Side-chain swaps in a minibinder for a Polyporaceae protein

The starting design is a 63-residue minibinder that lays three helices against its target, a fungal-type protein kinase domain-containing protein from Polyporaceae.

Target sequence: MAISADAFENGYLLQPGTIFAALCDTGDLGKYHWLLYLCITRRTGYKFHATNQMGSIPWKYEYGPWDGPQSQRCITLTPIGRVEDWGVRSPQACVDDLHSILRNIPLTTPAVDKTTHDRFTCRTWFRAAIRKMDGMQKYVQCPDVDMLEEKLAKMAMAAELMNARDNALANPPTRIMKPTEFAAAWD

Starting binder: MVELLYALPRYQRLENGTYSASDASPEDREFFAFLRSQGITADDIAALARRRAARGLDSFFRD

Predicted structure:
């Protein structure tokens, strides 16, 4: 899995209609909370995830407005897909459609993941969400979710360590990352 | 496939001399080579752990 320093350069954009993977700090090294983020404007968007609030509640699907770019816990936002007809439908219609797909993902470990993932987590939900969108040929194209997961996790680890190396402020800004080779929009 | 959850602890042990590079998987060696090329040290991992411990957990799911 090759990682290049240029993926961490400033200047990558928060483009409205783009779907990002968001990896957020959990307090444990190398463990992240995994979310999907639909960018609406440079300052607004919607998150979609499974959460148990670090064990304080049972697992649930949750979506809603969220400022990922300004979130104190968000480490990276990596483009992985796009609403293909952005600008044709209203932003809310796009949110509603993505929600209608994601709300039906079971809150159980996907069968194909049971030999490598011993319990249901936000990460296994994210894997199922990516496979669902790829299988429907909508929003995210990703033929190999294992490669996507590995790349995103390693980029988030490197980003955190670069922040620590540079003695960054307590709340470093979310990094907008280079698009990964393992996921893209449908054309 | 090497377990990603423990990649940073493995790198820390490698940089402290308590884990042999010859025992690292090809995937670990490639990732660790990148981290080293960026000047990342075991002390940086320790500093990151301290920063994360100080932030608390509540804000993950409210904002």
């Amino acid at each position: 899995m090759a990682i290049s320093a240029d993926a961490f350069e400033n200047g990558y954009l928060l483009q409205p209609g783009t779907i990002f993977a968001a990896l957020c700090d959990t307090g444990d090294l190398g463990k992240y909370h995994w979310l999907l983020y639909l960018c609406i404007t440079r300052r607004t968007g919607y998150k979609f995830h499974a959460t148990n609030q670090m064990g304080s509640i049972p697992w649930k699907y949750e979506y809603g407005p969220w400022d990922g770019p300004q979130s104190q816990r968000c480490i990276t936002l990596t483009p992985i897909g796009r609403v293909e007809d952005w600008g044709v439908r209203s932003p809310q219609a796009c949110v509603d459609d993505l929600h209608s797909i994601l709300r039906n993902i079971p809150l159980t470990t996907p069968a194909v993941d049971k030999t490598t993932h011993d319990r249901f987590t936000c990460r296994t939900w994210f894997r199922a969400a990516i496979r669902k969108m790829d299988g429907m040929q909508k929003y995210v194209q990703c033929p190999d979710v294992d490669m996507l997961e590995e790349k995103l996790a390693k980029m988030a680890m490197a980003a955190e360590l670069m922040n620590a190396r540079d003695n960054a402020l307590a709340n470093p800004p979310t990094r907008i990352m280079k698009p990964t080779e393992f996921a893209a929009a449908w054309d | 496939m090497v377990e990603l959850l423990y990649a940073l602890p493995r790198y820390q042990r490698l940089e402290n001399g308590t884990y042999s590079a010859s025992d690292a998987s090809p995937e670990d060696r490639e990732f660790f080579a990148f981290l080293r090329s960026q000047g990342i040290t075991a002390d940086d991992i320790a500093a990151l752990a301290r920063r994360r411990a100080a932030r608390g957990l509540d804000s993950f799911f409210r904002d």

The binder's first two helices rest on the target helix that carries K154, M157, L161 and M162, and the second also meets the target's N-terminus. The third reaches from that same helix to the target loops around D25 and R73. All structures and binding effects here are computed predictions, and none is measured. Each variant is made from the current lead, the best design so far, and compared with it.

1. The binder's E30 hydrogen-bonds to the backbone of target M1, and its L48 lies against target L29, E160 and L161. With E to R at position 30 and L to H at position 48, is the variant predicted to bind more tightly? No, predicted binding is weaker. R30 finds no lasting partner, and H48 keeps only target L29. Either loss could be responsible.

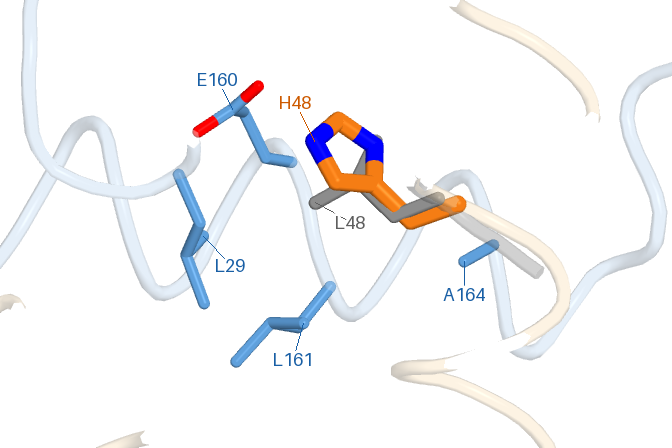
L to H at position 48 beside target L29, E160 and L161, with the old side chain gray, the new one orange and target residues blue. Each close-up shows one of several predicted models, with close polar atoms joined by dashes; the text goes by what most predictions agree on, which may be fewer bonds.

2. The binder's F31, in the second helix, nestles among target I3, K154 and M157. How does F to E at position 31 fare in the model? It fares far worse. The binder has no reliable placement, probably because a charged carboxylate cannot replace an aromatic ring on this largely greasy patch.

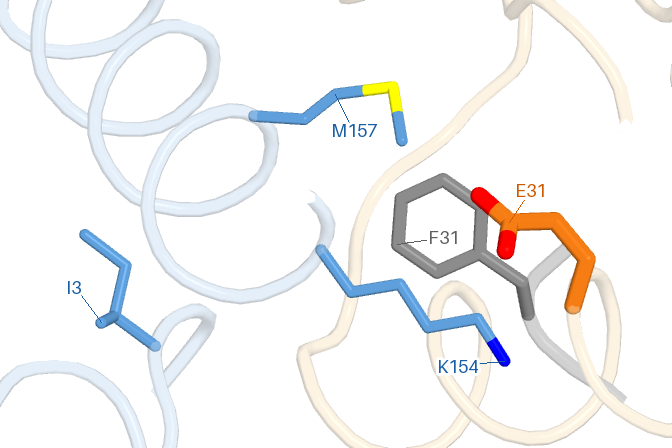
F to E at position 31, with target I3, K154 and M157.

3. The binder's F34 covers target I3, S4, A5, F8 and M162, while its loop residue G56 has no regular partner. Would predicted binding suffer with F to R at position 34 and G to A at position 56? Yes, it would. Neither new residue holds a contact, and the binder's F31 slips off target I3 and M157. Losing the ring is the likelier cause, though the swaps are not separated.

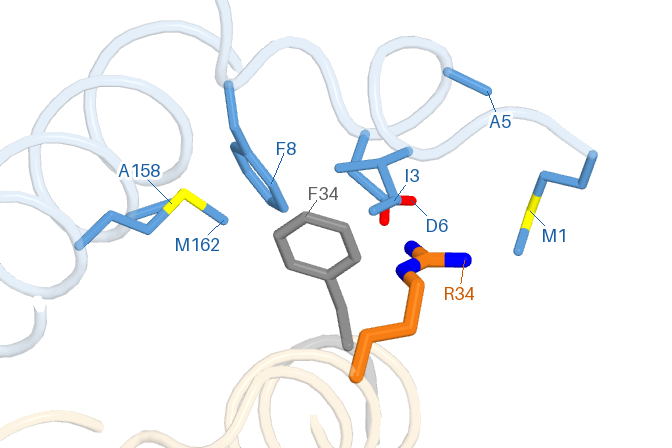
F to R at position 34, with target I3, A5, F8 and M162.

4. The binder's L48, in the third helix, touches target L29, E160 and L161. Is L to F at position 48 expected to tighten binding? No, it is expected to weaken it. F48 keeps target L29 and E160 but loses L161, suggesting that shape matters here as well as hydrophobicity.

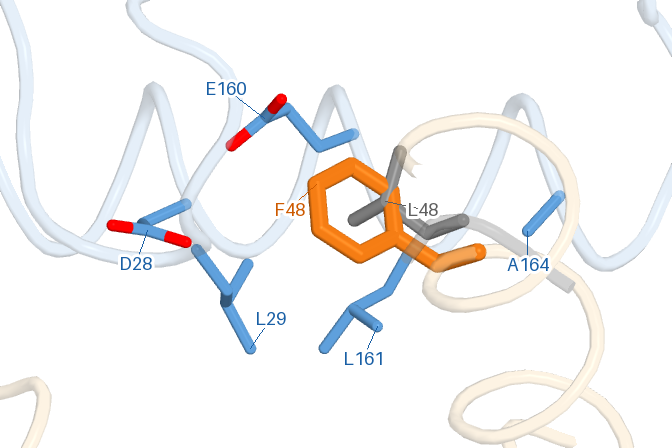
L to F at position 48, with target L29, E160 and L161.

5. The binder's E27 only grazes target E150 and K154. What does the model make of E to P at position 27? It fares worse. The backbone of P27 hydrogen-bonds to target K154, so the contacts do not explain the drop. Proline's rigidity may disturb the second helix.

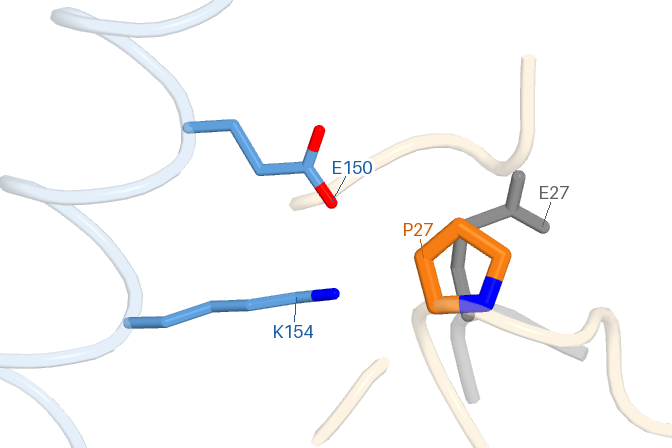
E to P at position 27, with target E150 and K154.

6. The binder's R52 forms salt bridges with target D25 and E160 and rests on D25 and G27. Would R to K at position 52 hurt predicted binding? No, it would improve, and this variant becomes the current lead. K52 keeps the salt bridges and settles against target G27, D28 and L29, while the binder's R55 no longer crowds the positive target R73. The slimmer lysine seems to fit this acidic site better.

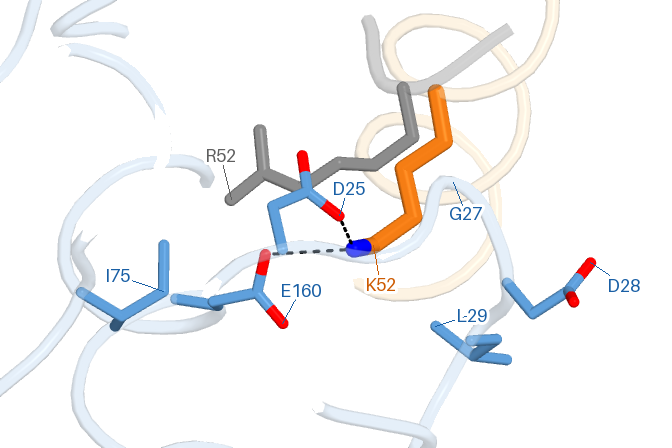
R to K at position 52, with target D25, G27, D28, L29 and E160.

7. The binder's K52 now pairs with target D25 and E160, and its R55 also pairs with D25. Do K to Q at position 52 and R to K at position 55 give tighter predicted binding? No, it is weaker. Q52 offers only neutral hydrogen bonds to those acids, K55 keeps its salt bridge and touches target R73, and the binder shifts. The lost charge is a plausible cause, but either swap may contribute.

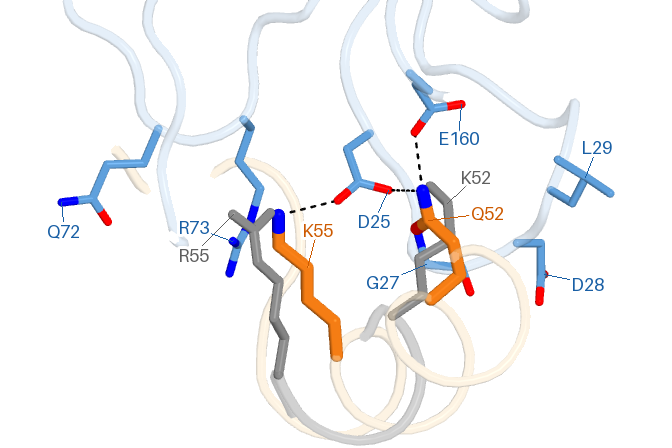
K to Q at position 52 and R to K at position 55, with target D25, R73 and E160.

8. The binder's L57, in the tail after the third helix, just brushes target R73. How does L to M at position 57 compare in the prediction? It fares about equally and is not kept. M57 reaches target M54, but this peripheral contact appears to add little.

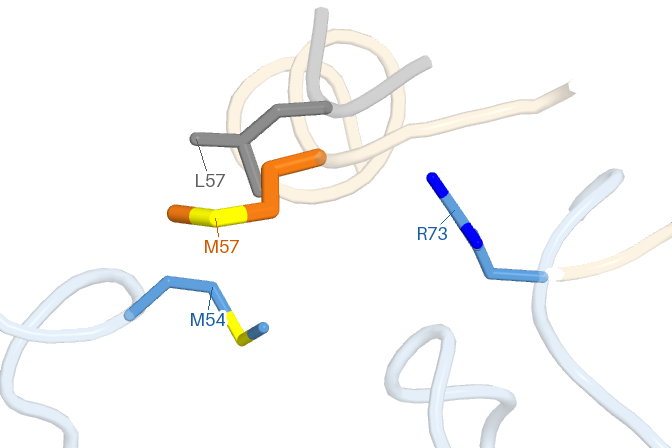
L to M at position 57, with target M54 and R73.

9. The binder's I40, in the loop between its second and third helices, leans on target L161. Would modelled binding suffer from I to G at position 40? Yes, severely. The model cannot place the binder with confidence. Glycine probably both uncovers target L161 and loosens the loop that positions the helices.

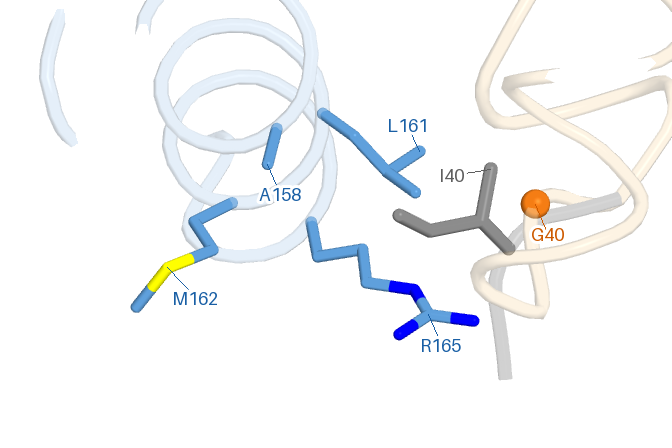
I to G at position 40, with target L161, M162 and R165.

10. The binder's L48 sits on target L29, E160 and L161, while its F61 skims target M54 and R73. Are L to D at position 48 and F to S at position 61 predicted to strengthen binding? No, they weaken it. D48 puts a negative charge beside target E160, S61 holds no contact, and the binder moves. Repulsion and lost packing at position 48 are likely contributors, though their share is uncertain.

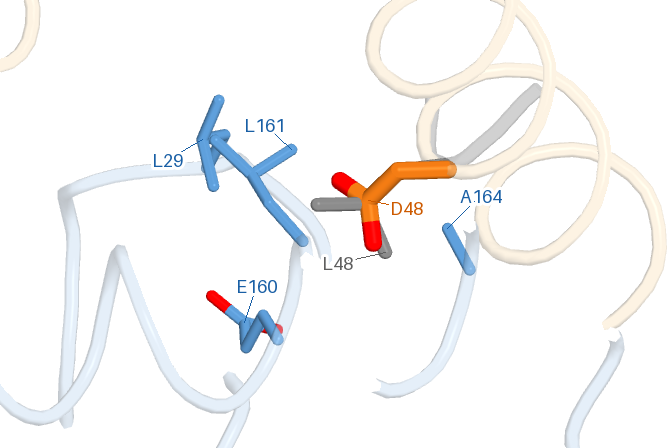
L to D at position 48, with target L29, E160 and L161.

11. The binder's F60, in the tail, rests on target R73. How is F to L at position 60 expected to fare? About the same, so the current lead stands. L60 touches target D25, T26 and R73, and the ring seems dispensable here.

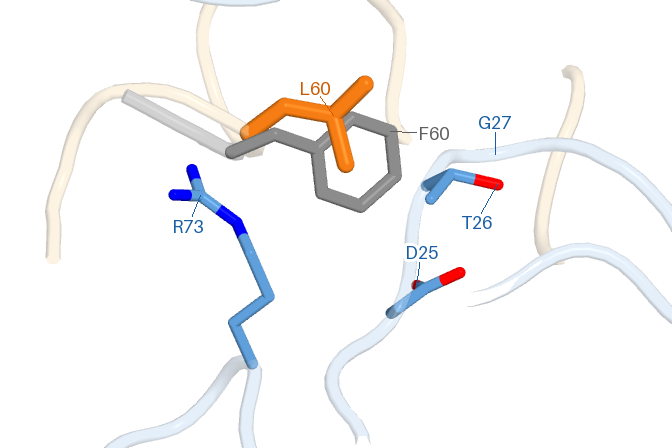
F to L at position 60, with target D25, T26 and R73.

12. The binder's F31 meets target I3, K154 and M157, and its I45 meets target L29 and L161. Would F to G at position 31 and I to L at position 45 cost predicted binding? Yes, a great deal. No dependable binding arrangement emerges. As with glutamate at position 31, the missing ring is the chief suspect, but L45 is not tested alone.

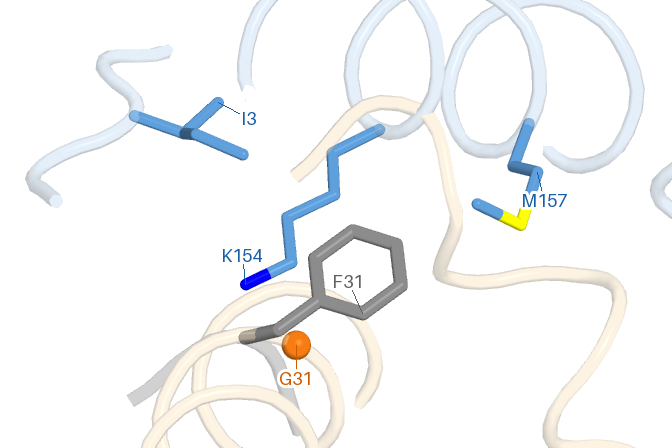
F to G at position 31, laid onto the earlier design's pose, with target I3, K154 and M157.

13. The binder's E27 lies at the fringe of target E150 and K154, and its D44 rests on target R165. With E to S at position 27 and D to N at position 44, is predicted binding tighter? Yes, and both swaps join K52 in the current lead. S27 hydrogen-bonds to target E150, K154 and the M1 backbone, while N44 stays on R165. The binder's D28 gains a salt bridge with target K154, though it also nears the negative E150. The small hydroxyl side chain may let this end fit closer, but neither swap can take sole credit.

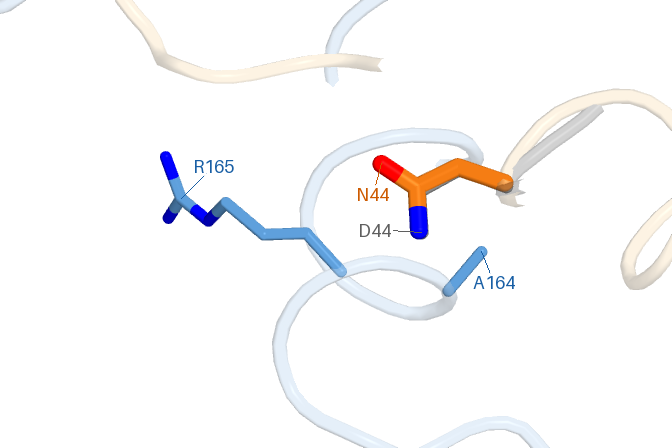
D to N at position 44, with target A164 and R165.

14. The binder's V2 has no stable partner, and its L35 contacts target A158 and L161. How do V to L at position 2 and L to I at position 35 fare in the model? They fare worse. L2 stays unengaged and I35 keeps the same partners, so these contacts leave the result unexplained. Elsewhere, the binder's L4 trades target E149, E150 and K154 for L161, hinting at a displaced first helix.

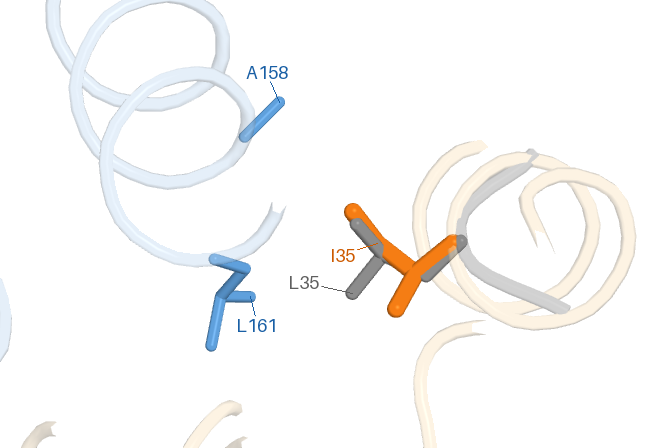
L to I at position 35, with target A158 and L161.

15. The binder's A7 lightly touches target M157, and its F34 spans target I3, S4, A5, F8 and M162. Would A to G at position 7 and F to Y at position 34 harm predicted binding? Yes, greatly. G7 makes only glancing contacts, Y34 retains just target I3 and M162, and the binder shifts. The added hydroxyl may not fit the pocket, and glycine may also destabilize the first helix.

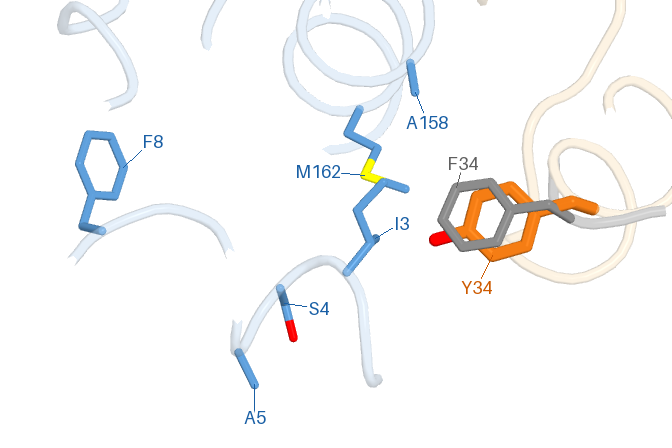
F to Y at position 34, with target I3, A5, F8 and M162.

16. The binder's L8 lies on target L29, M157 and L161, and its L35 on target A158 and L161. Are L to R at position 8 and L to D at position 35 predicted to tighten binding? No, it is far weaker. The binder's placement becomes uncertain, probably because charges land on a nonpolar surface, though either swap might suffice.

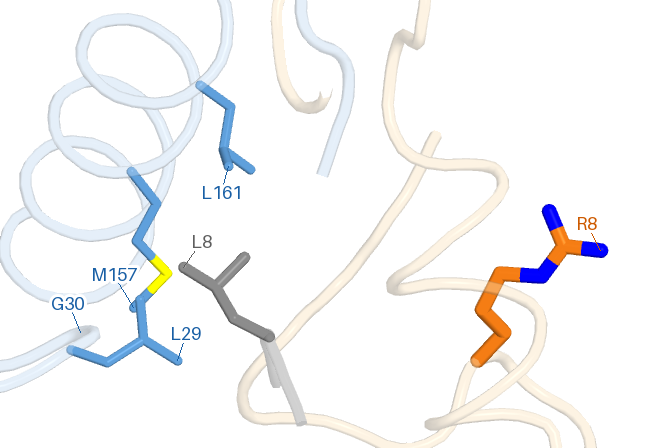
L to R at position 8, laid onto the earlier design's pose, with target L29, M157 and L161.

The best design overall is variant 13, which carries E to S at position 27, D to N at position 44 and R to K at position 52. It is predicted to bind far better than the start, with a confidently modelled interface.

Final binder: MVELLYALPRYQRLENGTYSASDASPSDREFFAFLRSQGITADNIAALARRKAARGLDSFFRD

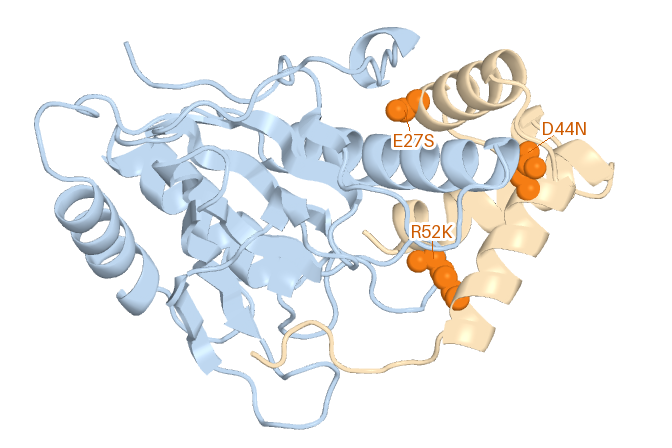
The whole final complex, with the target pale blue, the binder pale orange and side chains that differ from the start as orange spheres.

For this target, the predictions favor a hydrophobic center covering target I3, F8, L29, M157, L161 and M162. The binder supplies it through phenylalanines at 31 and 34, leucines at 8, 35 and 48, and isoleucines at 40 and 45. The evidence is most direct for positions 31, 40 and 48, which are tested alone.

Around the rim, the predictions favor lysine at binder position 52, between target D25 and E160, and serine at 27, near target E150 and K154, paired with asparagine at 44. Tail positions 57 and 60 tolerate the hydrophobic replacements tried. The predictions discourage charges or glycine in the center, rings at 48, proline at 27, and an acid next to target E160.